# Exploring a minibinder against a DUF2778 protein

The target is a DUF2778 domain-containing protein from Betaproteobacteria.

Target sequence: MPDWGYEQSTGNLYRDGVVVAPVAQGYSGYGSGKNNPDMQAASDLGPIPVGEYSIGPMVELHGGQVKNAVTLTPSPANQMFGRTGFFCHGDSNDHPGEASQGCIIIKELAIRQQMAASAPAILRVVRGP

Starting binder: SREESTLRGIREGMRQAGLSEAEQDEAMELIERLGYERFMRLARESKNLEELLAAVRREVEKQ

Here is the predicted structure of the unmutated complex.
């Protein structure tokens, strides 16, 4: 059983099968691809692809523009469609709801801290309803 | 290339949404006529695939 679960279509995050952040409204993908499982193969638009990911340490991205990003390393068994560079990080202050080109967005830092602290742990991404 | 990868993903999305091969071919032709940069702008602005394809058709018709 995976330690964490994420649903592409709803943006729901689960810990041990229990939804963690329904109020926080997670999301993955951009524009026409945002929370759209049918577009998971589309680079820069689709959500994080279905599969298993190893949760790793927090890192800083884009020269410090994005702090507290949780690394998500895809299992070799995943179909990634040639897409790379997946993390879970916070939302944009300037453009809320538009911070992802495939990364999982979870606004709450405390939840991202729990994810990183759970390592070594597995996140399973599924299509959702 | 990244452009090729994105367009391949868009076509796959159309297939997953139930569009026929003929519908996919037509949409891809419209996207080619519009050009990648304009298409991507519409893709980022649209809320879903249906809106995107409608926006592409409208934009091509203006040309």
């Amino acid at each position: 059983m995976p330690d964490w679960g994420y649903e592409q279509s709803t943006g729901n995050l689960y810990r041990d099968g229990v939804v963690v952040a329904p109020v926080a409204q997670g999301y993955s993908g951009y524009g026409s691809g945002k929370n759209n499982p049918d577009m998971q193969a589309a680079s820069d638009l689709g959500p994080i692809p279905v599969g298993e990911y190893s949760i790793g340490p927090m890192v800083e991205l884009h020269g410090g523009q994005v702090k507290n990003a949780v690394t998500l390393t895809p299992s070799p068994a995943n179909q990634m469609f040639g897409r790379t560079g997946f993390f879970c990080h916070g939302d944009s202050n300037d453009h809320p709801g538009e911070a992802s080109q495939g990364c999982i967005i979870i606004k709450e830092l405390a939840i991202r801290q729990q994810m990183a602290a759970s390592a070594p742990a597995i996140l399973r991404v599924v299509r959702g309803p | 290339s990244r452009e090729e990868s994105t367009l391949r993903g868009i076509r796959e999305g159309m297939r997953q949404a139930g569009l026929s091969e003929a519908e996919q071919d037509e949409a891809m032709e419209l996207i080619e006529r519009l050009g990648y940069e304009r298409f991507m702008r519409l893709a980022r602005e649209s809320k879903n695939l249906e809106e995107l394809l409608a926006a592409v058709r409208r934009e091509v018709e203006k040309q």

All structures here are modeled, and every binding effect is a prediction rather than a measurement.

## A17→Y, A43→L and R44→D

The predicted effect of this candidate is strongly negative against the starting design, which remains the current lead. In helix 3, binder A43 hydrogen-bonds to target S32 and rests against target L45, while binder R44 lies against target Y30. Helix 1's A17 grazes target D38. The candidate has no reliable binding pose, perhaps because larger side chains crowd the site or aspartate cannot replace arginine's long reach.

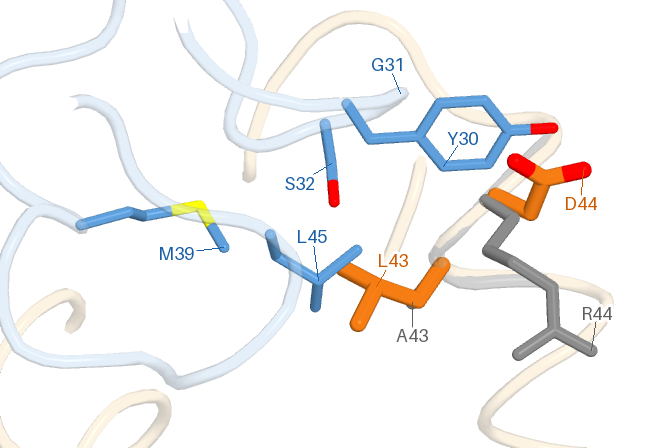
A43→L and R44→D, overlaid on the earlier pose near target Y30, S32 and L45, with old side chains gray, new ones orange and target residues blue. Here and below, any dashes link polar atoms that lie close in one sampled model; only those that persist from model to model count as bonds in the text.

## A43→S and L49→V

These modest replacements have a large negative predicted effect, leaving the binder's placement uncertain. Serine would put a polar hydroxyl where alanine meets the hydrophobic target L45. Valine shortens a helix 4 side chain that brushes target S32 and N36. Either could be responsible.

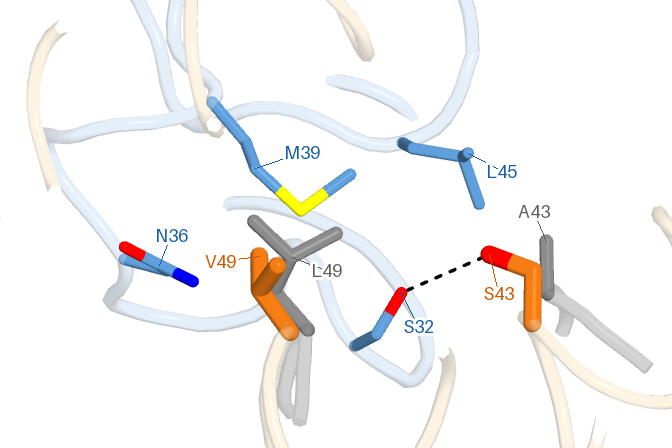
A43→S and L49→V beside target S32, N36, M39 and L45.

## S5→T, I10→A and L52→E

For this trio, the predicted effect is sharply negative. In the current lead, binder S5 hydrogen-bonds to target S43, binder I10 skims target M39, A42 and L45, and binder L52 rests on target S32. No dependable pose emerges afterward. Losing two large hydrophobic side chains might disturb the helical bundle as well as the interface.

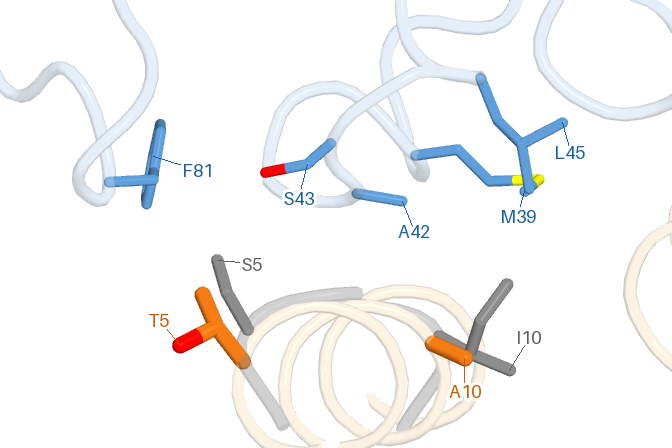
I10→A and S5→T, overlaid on the earlier pose near target M39, A42, S43 and L45.

## E12→A, R44→L and K47→M

Together, these give a strongly negative predicted effect. Binder R44 originally leans on target Y30, while binder E12 only grazes target D38 and the loop's K47 brushes target G31 and S32. All three charged side chains become nonpolar, but without a settled pose it is unclear which loss matters.

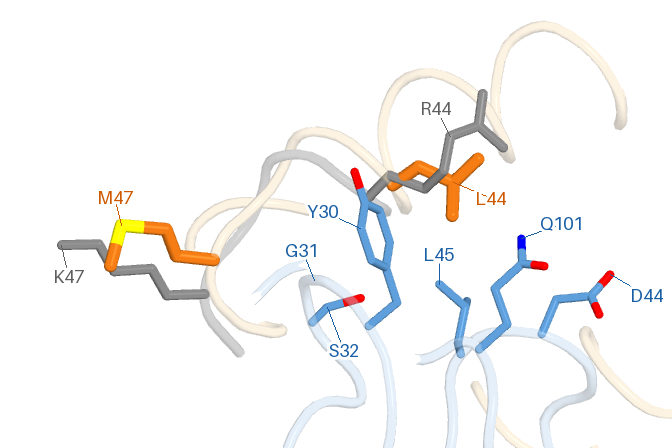
R44→L and K47→M near target Y30, G31 and S32.

## S5→N and T6→R

The predicted effect of this helix 1 pair is positive. Binder N5 gives up serine's hydrogen bond to target S43. Binder R6 keeps threonine's bond to that residue's backbone, and adds packing and a salt bridge with target D44. A long, positively charged side chain reaching an acidic one plausibly explains the gain, though it is not tested alone. Both replacements enter the current lead.

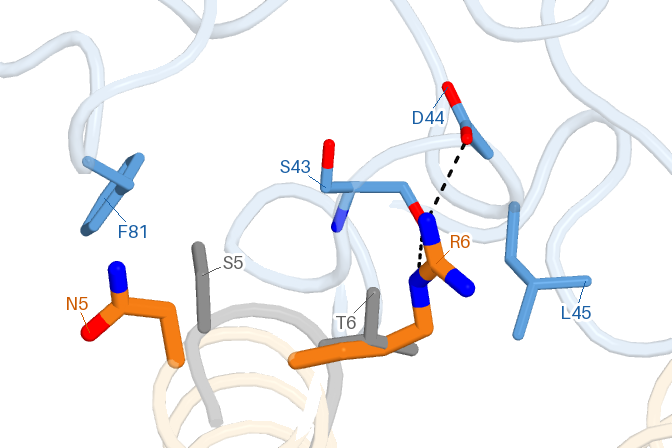
T6→R and S5→N near target S43, D44 and F81.

## A17→I and K47→P

Against the updated lead, the predicted effect is strongly negative. Binder A17 makes only glancing contact with target D38, as does binder K47 with target G31 and S32. Isoleucine adds bulk and proline restricts the loop, but such faint contacts do not explain why the candidate lacks a reliable pose.

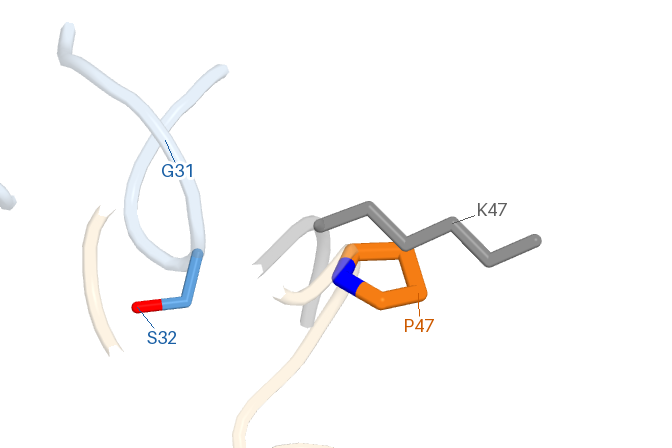
K47→P beside target G31 and S32.

## K47→P, E50→L and L52→H

This candidate has a large positive predicted effect and becomes the current lead. In helix 4, H52 preserves leucine's packing against target S32 and adds a hydrogen bond, suggesting that a polar ring suits this serine. Binder P47 only brushes target S32, and binder L50, like the glutamate before it, has no consistent target contact.

The interface also shifts elsewhere. Binder Y36 gains a hydrogen bond to target D44, while binder F39 and M40 settle against target L45 and Y30, respectively. Binder R6 retains only its salt bridge, and binder A43 only its backbone-to-backbone bond with target S32. No single replacement can take the credit.

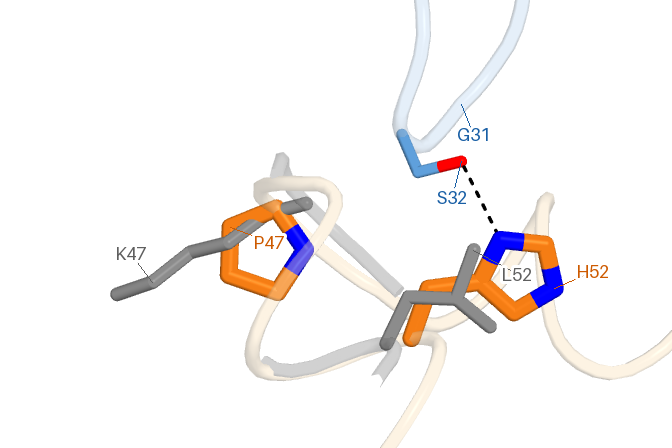
L52→H and K47→P beside target G31 and S32.

## G13→A, A17→I and E45→A

Here the predicted effect is roughly neutral, so the current lead stays. Faint helix 1 contacts become closer packing, with binder A13 against target M39 and binder I17 against target D38. Binder position 45 has no steady contact before or after. The added packing may be worth little, or losing the glutamate may offset it.

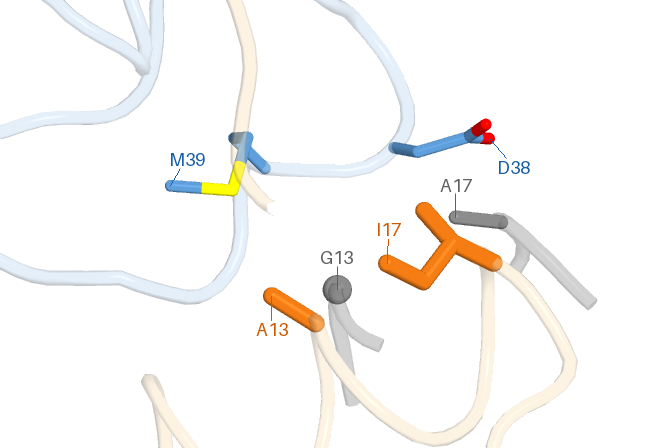
G13→A and A17→I beside target D38 and M39.

## R6→L, F39→M and H52→A

A strongly negative predicted effect follows, with no trustworthy pose. Leucine cannot form arginine's salt bridge to target D44, and alanine cannot supply histidine's side-chain hydrogen bond to target S32. Methionine also replaces the aromatic ring resting on target L45. Any of these losses could contribute.

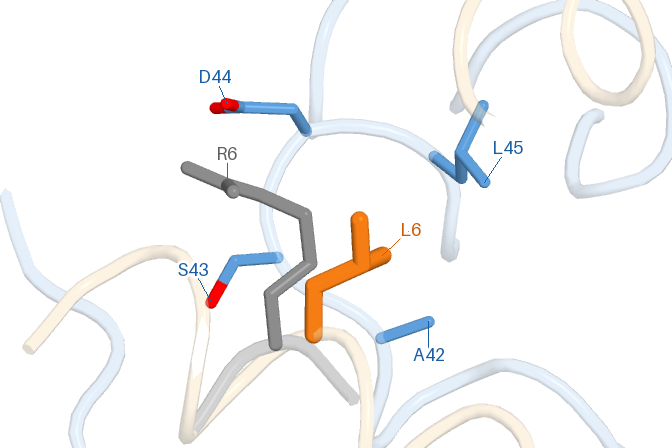
R6→L near target S43, D44 and L45.

## A17→I and R38→E

This pair's predicted effect is heavily negative, and the binder's position becomes uncertain. Binder A17 grazes target D38, while binder R38 in helix 3 has no regular partner on the target. The contacts offer no explanation, although reversing a charge could affect the binder's fold or its approach to acidic target loops.

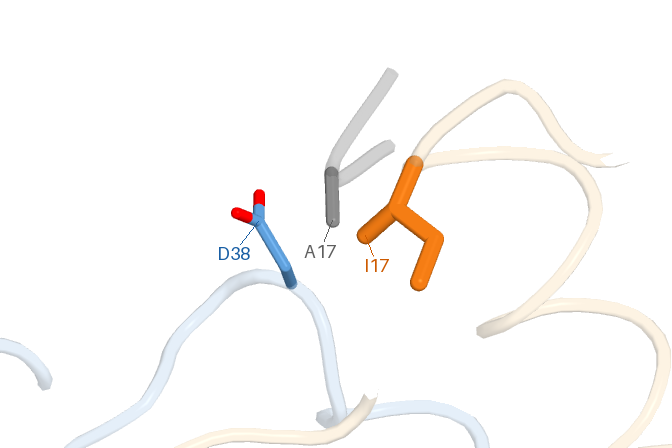
A17→I beside target D38.

## Q16→P, M40→F and L49→A

The predicted effect is again strongly negative. In the current lead, binder Q16 meets target D38, binder M40 nestles among target Y30, D44 and L45, and binder L49 now rests on target M39. The candidate finds no convincing pose. Proline may disrupt helix 1, rigid phenylalanine may not fit where methionine bends, and alanine may be too short.

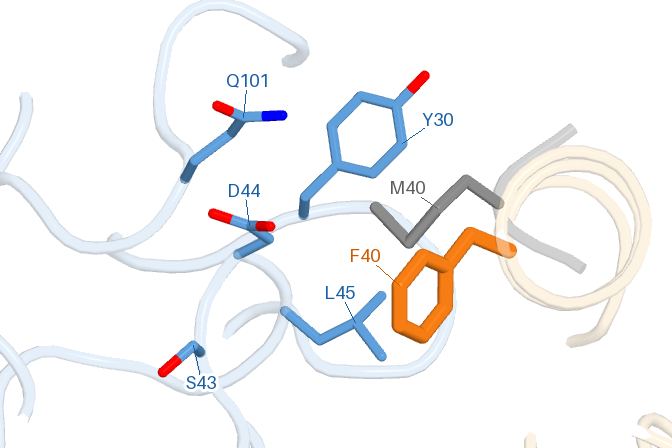
M40→F, overlaid on the earlier pose near target Y30, D44 and L45.

## E12→I, A43→Q and L49→M

These replacements produce a large negative predicted effect. Binder E12 and L49 normally lie against target A41 and M39, and binder A43 bonds backbone to backbone with target S32. That close approach may leave little room for glutamine, though the new pose is too uncertain to confirm it.

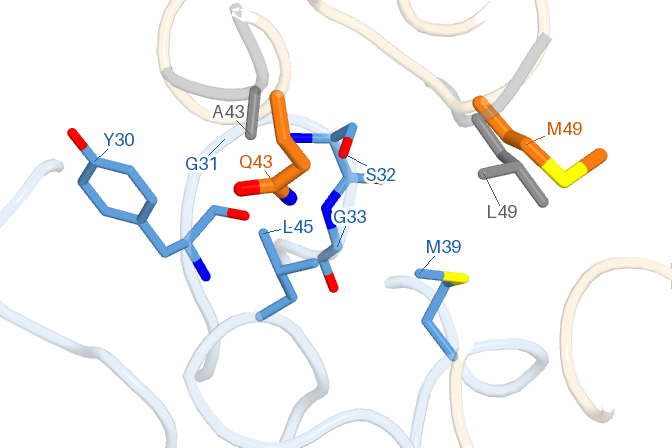
A43→Q and L49→M, overlaid on the earlier pose near target Y30, S32 and M39.

## Q16→H, N48→L and L49→T

For this candidate, the predicted effect is sharply negative, and no clear pose remains. It alters binder Q16's surface against target D38 and a loop asparagine that skims target S32. At binder position 49, threonine is shorter and more polar than leucine, so it may be a poorer partner for target M39.

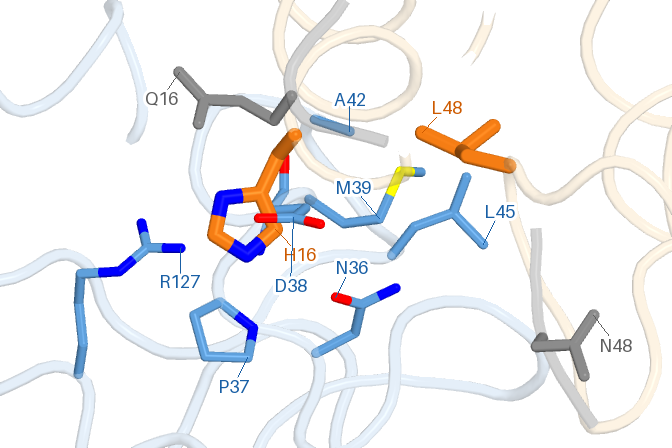
Q16→H and N48→L, overlaid on the earlier pose near target N36, D38 and M39.

## G9→M, A43→V and L49→T

The combination is strongly negative in its predicted effect. Binder G9 lightly touches target A41 and A42, and binder A43 bonds to the backbone of target S32, so added bulk could crowd either spot. Threonine again replaces the leucine against target M39. With no reliable pose, these explanations remain tentative.

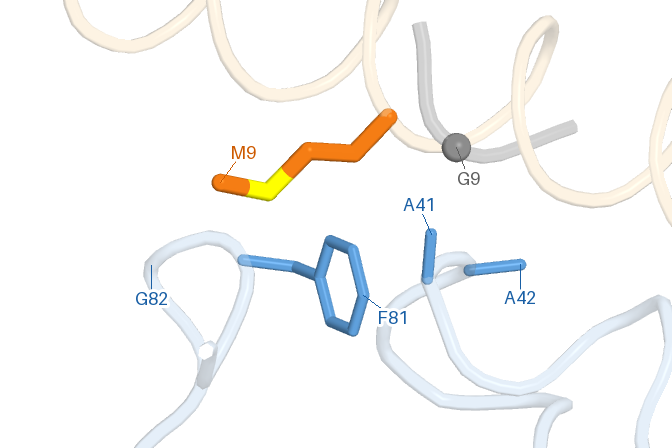
G9→M, overlaid on the earlier pose near target A41, A42 and F81.

## G9→N, Q16→A and L49→F

The predicted effect is strongly negative here too, although this candidate has a defined pose. Binder N9 hydrogen-bonds to the backbone of target F81, binder A16 still meets target D38, and binder F49 reaches target S32 as well as M39. Elsewhere, binder A43 gains packing with target Y30, while binder E12 loses its packing with target A41. These contacts do not readily explain so large a drop.

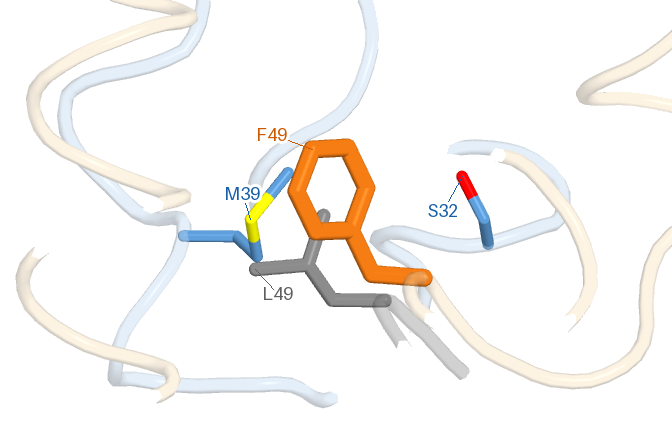
L49→F beside target S32 and M39.

## G13→A, A17→I and A27→Y

This trio has a positive predicted effect, and all three replacements join the current lead. Binder A13 and I17 again turn glancing contacts into packing against target M39 and D38, and alanine may also steady helix 1. Position 27, in helix 2, makes no consistent target contact as either residue. Because the same helix 1 pair is neutral alongside E45→A, adding Y27 or keeping E45 may matter indirectly.

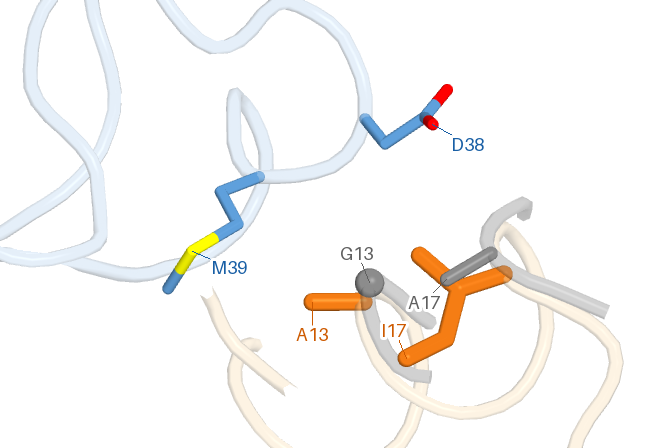
G13→A and A17→I beside target D38 and M39.

## What the predictions favor

That last candidate is the best overall, with a large positive predicted effect relative to the start. It carries S5→N, T6→R, G13→A, A17→I, A27→Y, K47→P, E50→L and L52→H.

Final binder: SREENRLRGIREAMRQIGLSEAEQDEYMELIERLGYERFMRLARESPNLLEHLAAVRREVEKQ

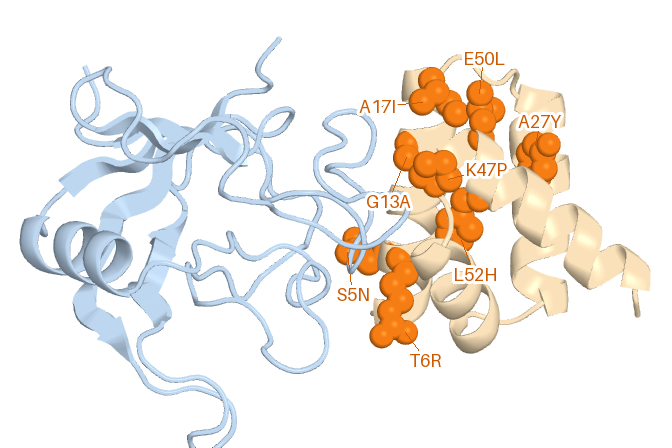
The final complex, with the target pale blue, the binder pale orange and side chains that differ from the start as orange spheres.

This site is built from loops, and the predictions favor polar partners for its exposed groups. Target S32 bonds to the backbones of binder A43 and S46, and to binder H52. Target D44 takes a positive charge from binder R6 and a hydrogen bond from binder Y36. In the final model, binder R44 also forms a salt bridge with target E98, and binder N5 bonds to the backbone of target F81.

Around these bonds, the predictions favor closely fitted, mostly nonpolar packing. Binder F39 and flexible M40 cover target L45, while binder M40, A43 and R44 meet target Y30. Small A13 and aliphatic L49 on the binder rest against target M39. Binder Q16 and I17 meet target D38, and binder E12 meets target A41.

The cautions are inferences, since every candidate combines replacements. The predictions favor keeping binder G9 and A43 small, leucine at 49 and arginine at 44, as every candidate that alters one fares far worse. They also argue against putting proline within helix 1 or stripping away the polar partners of target S32 and D44.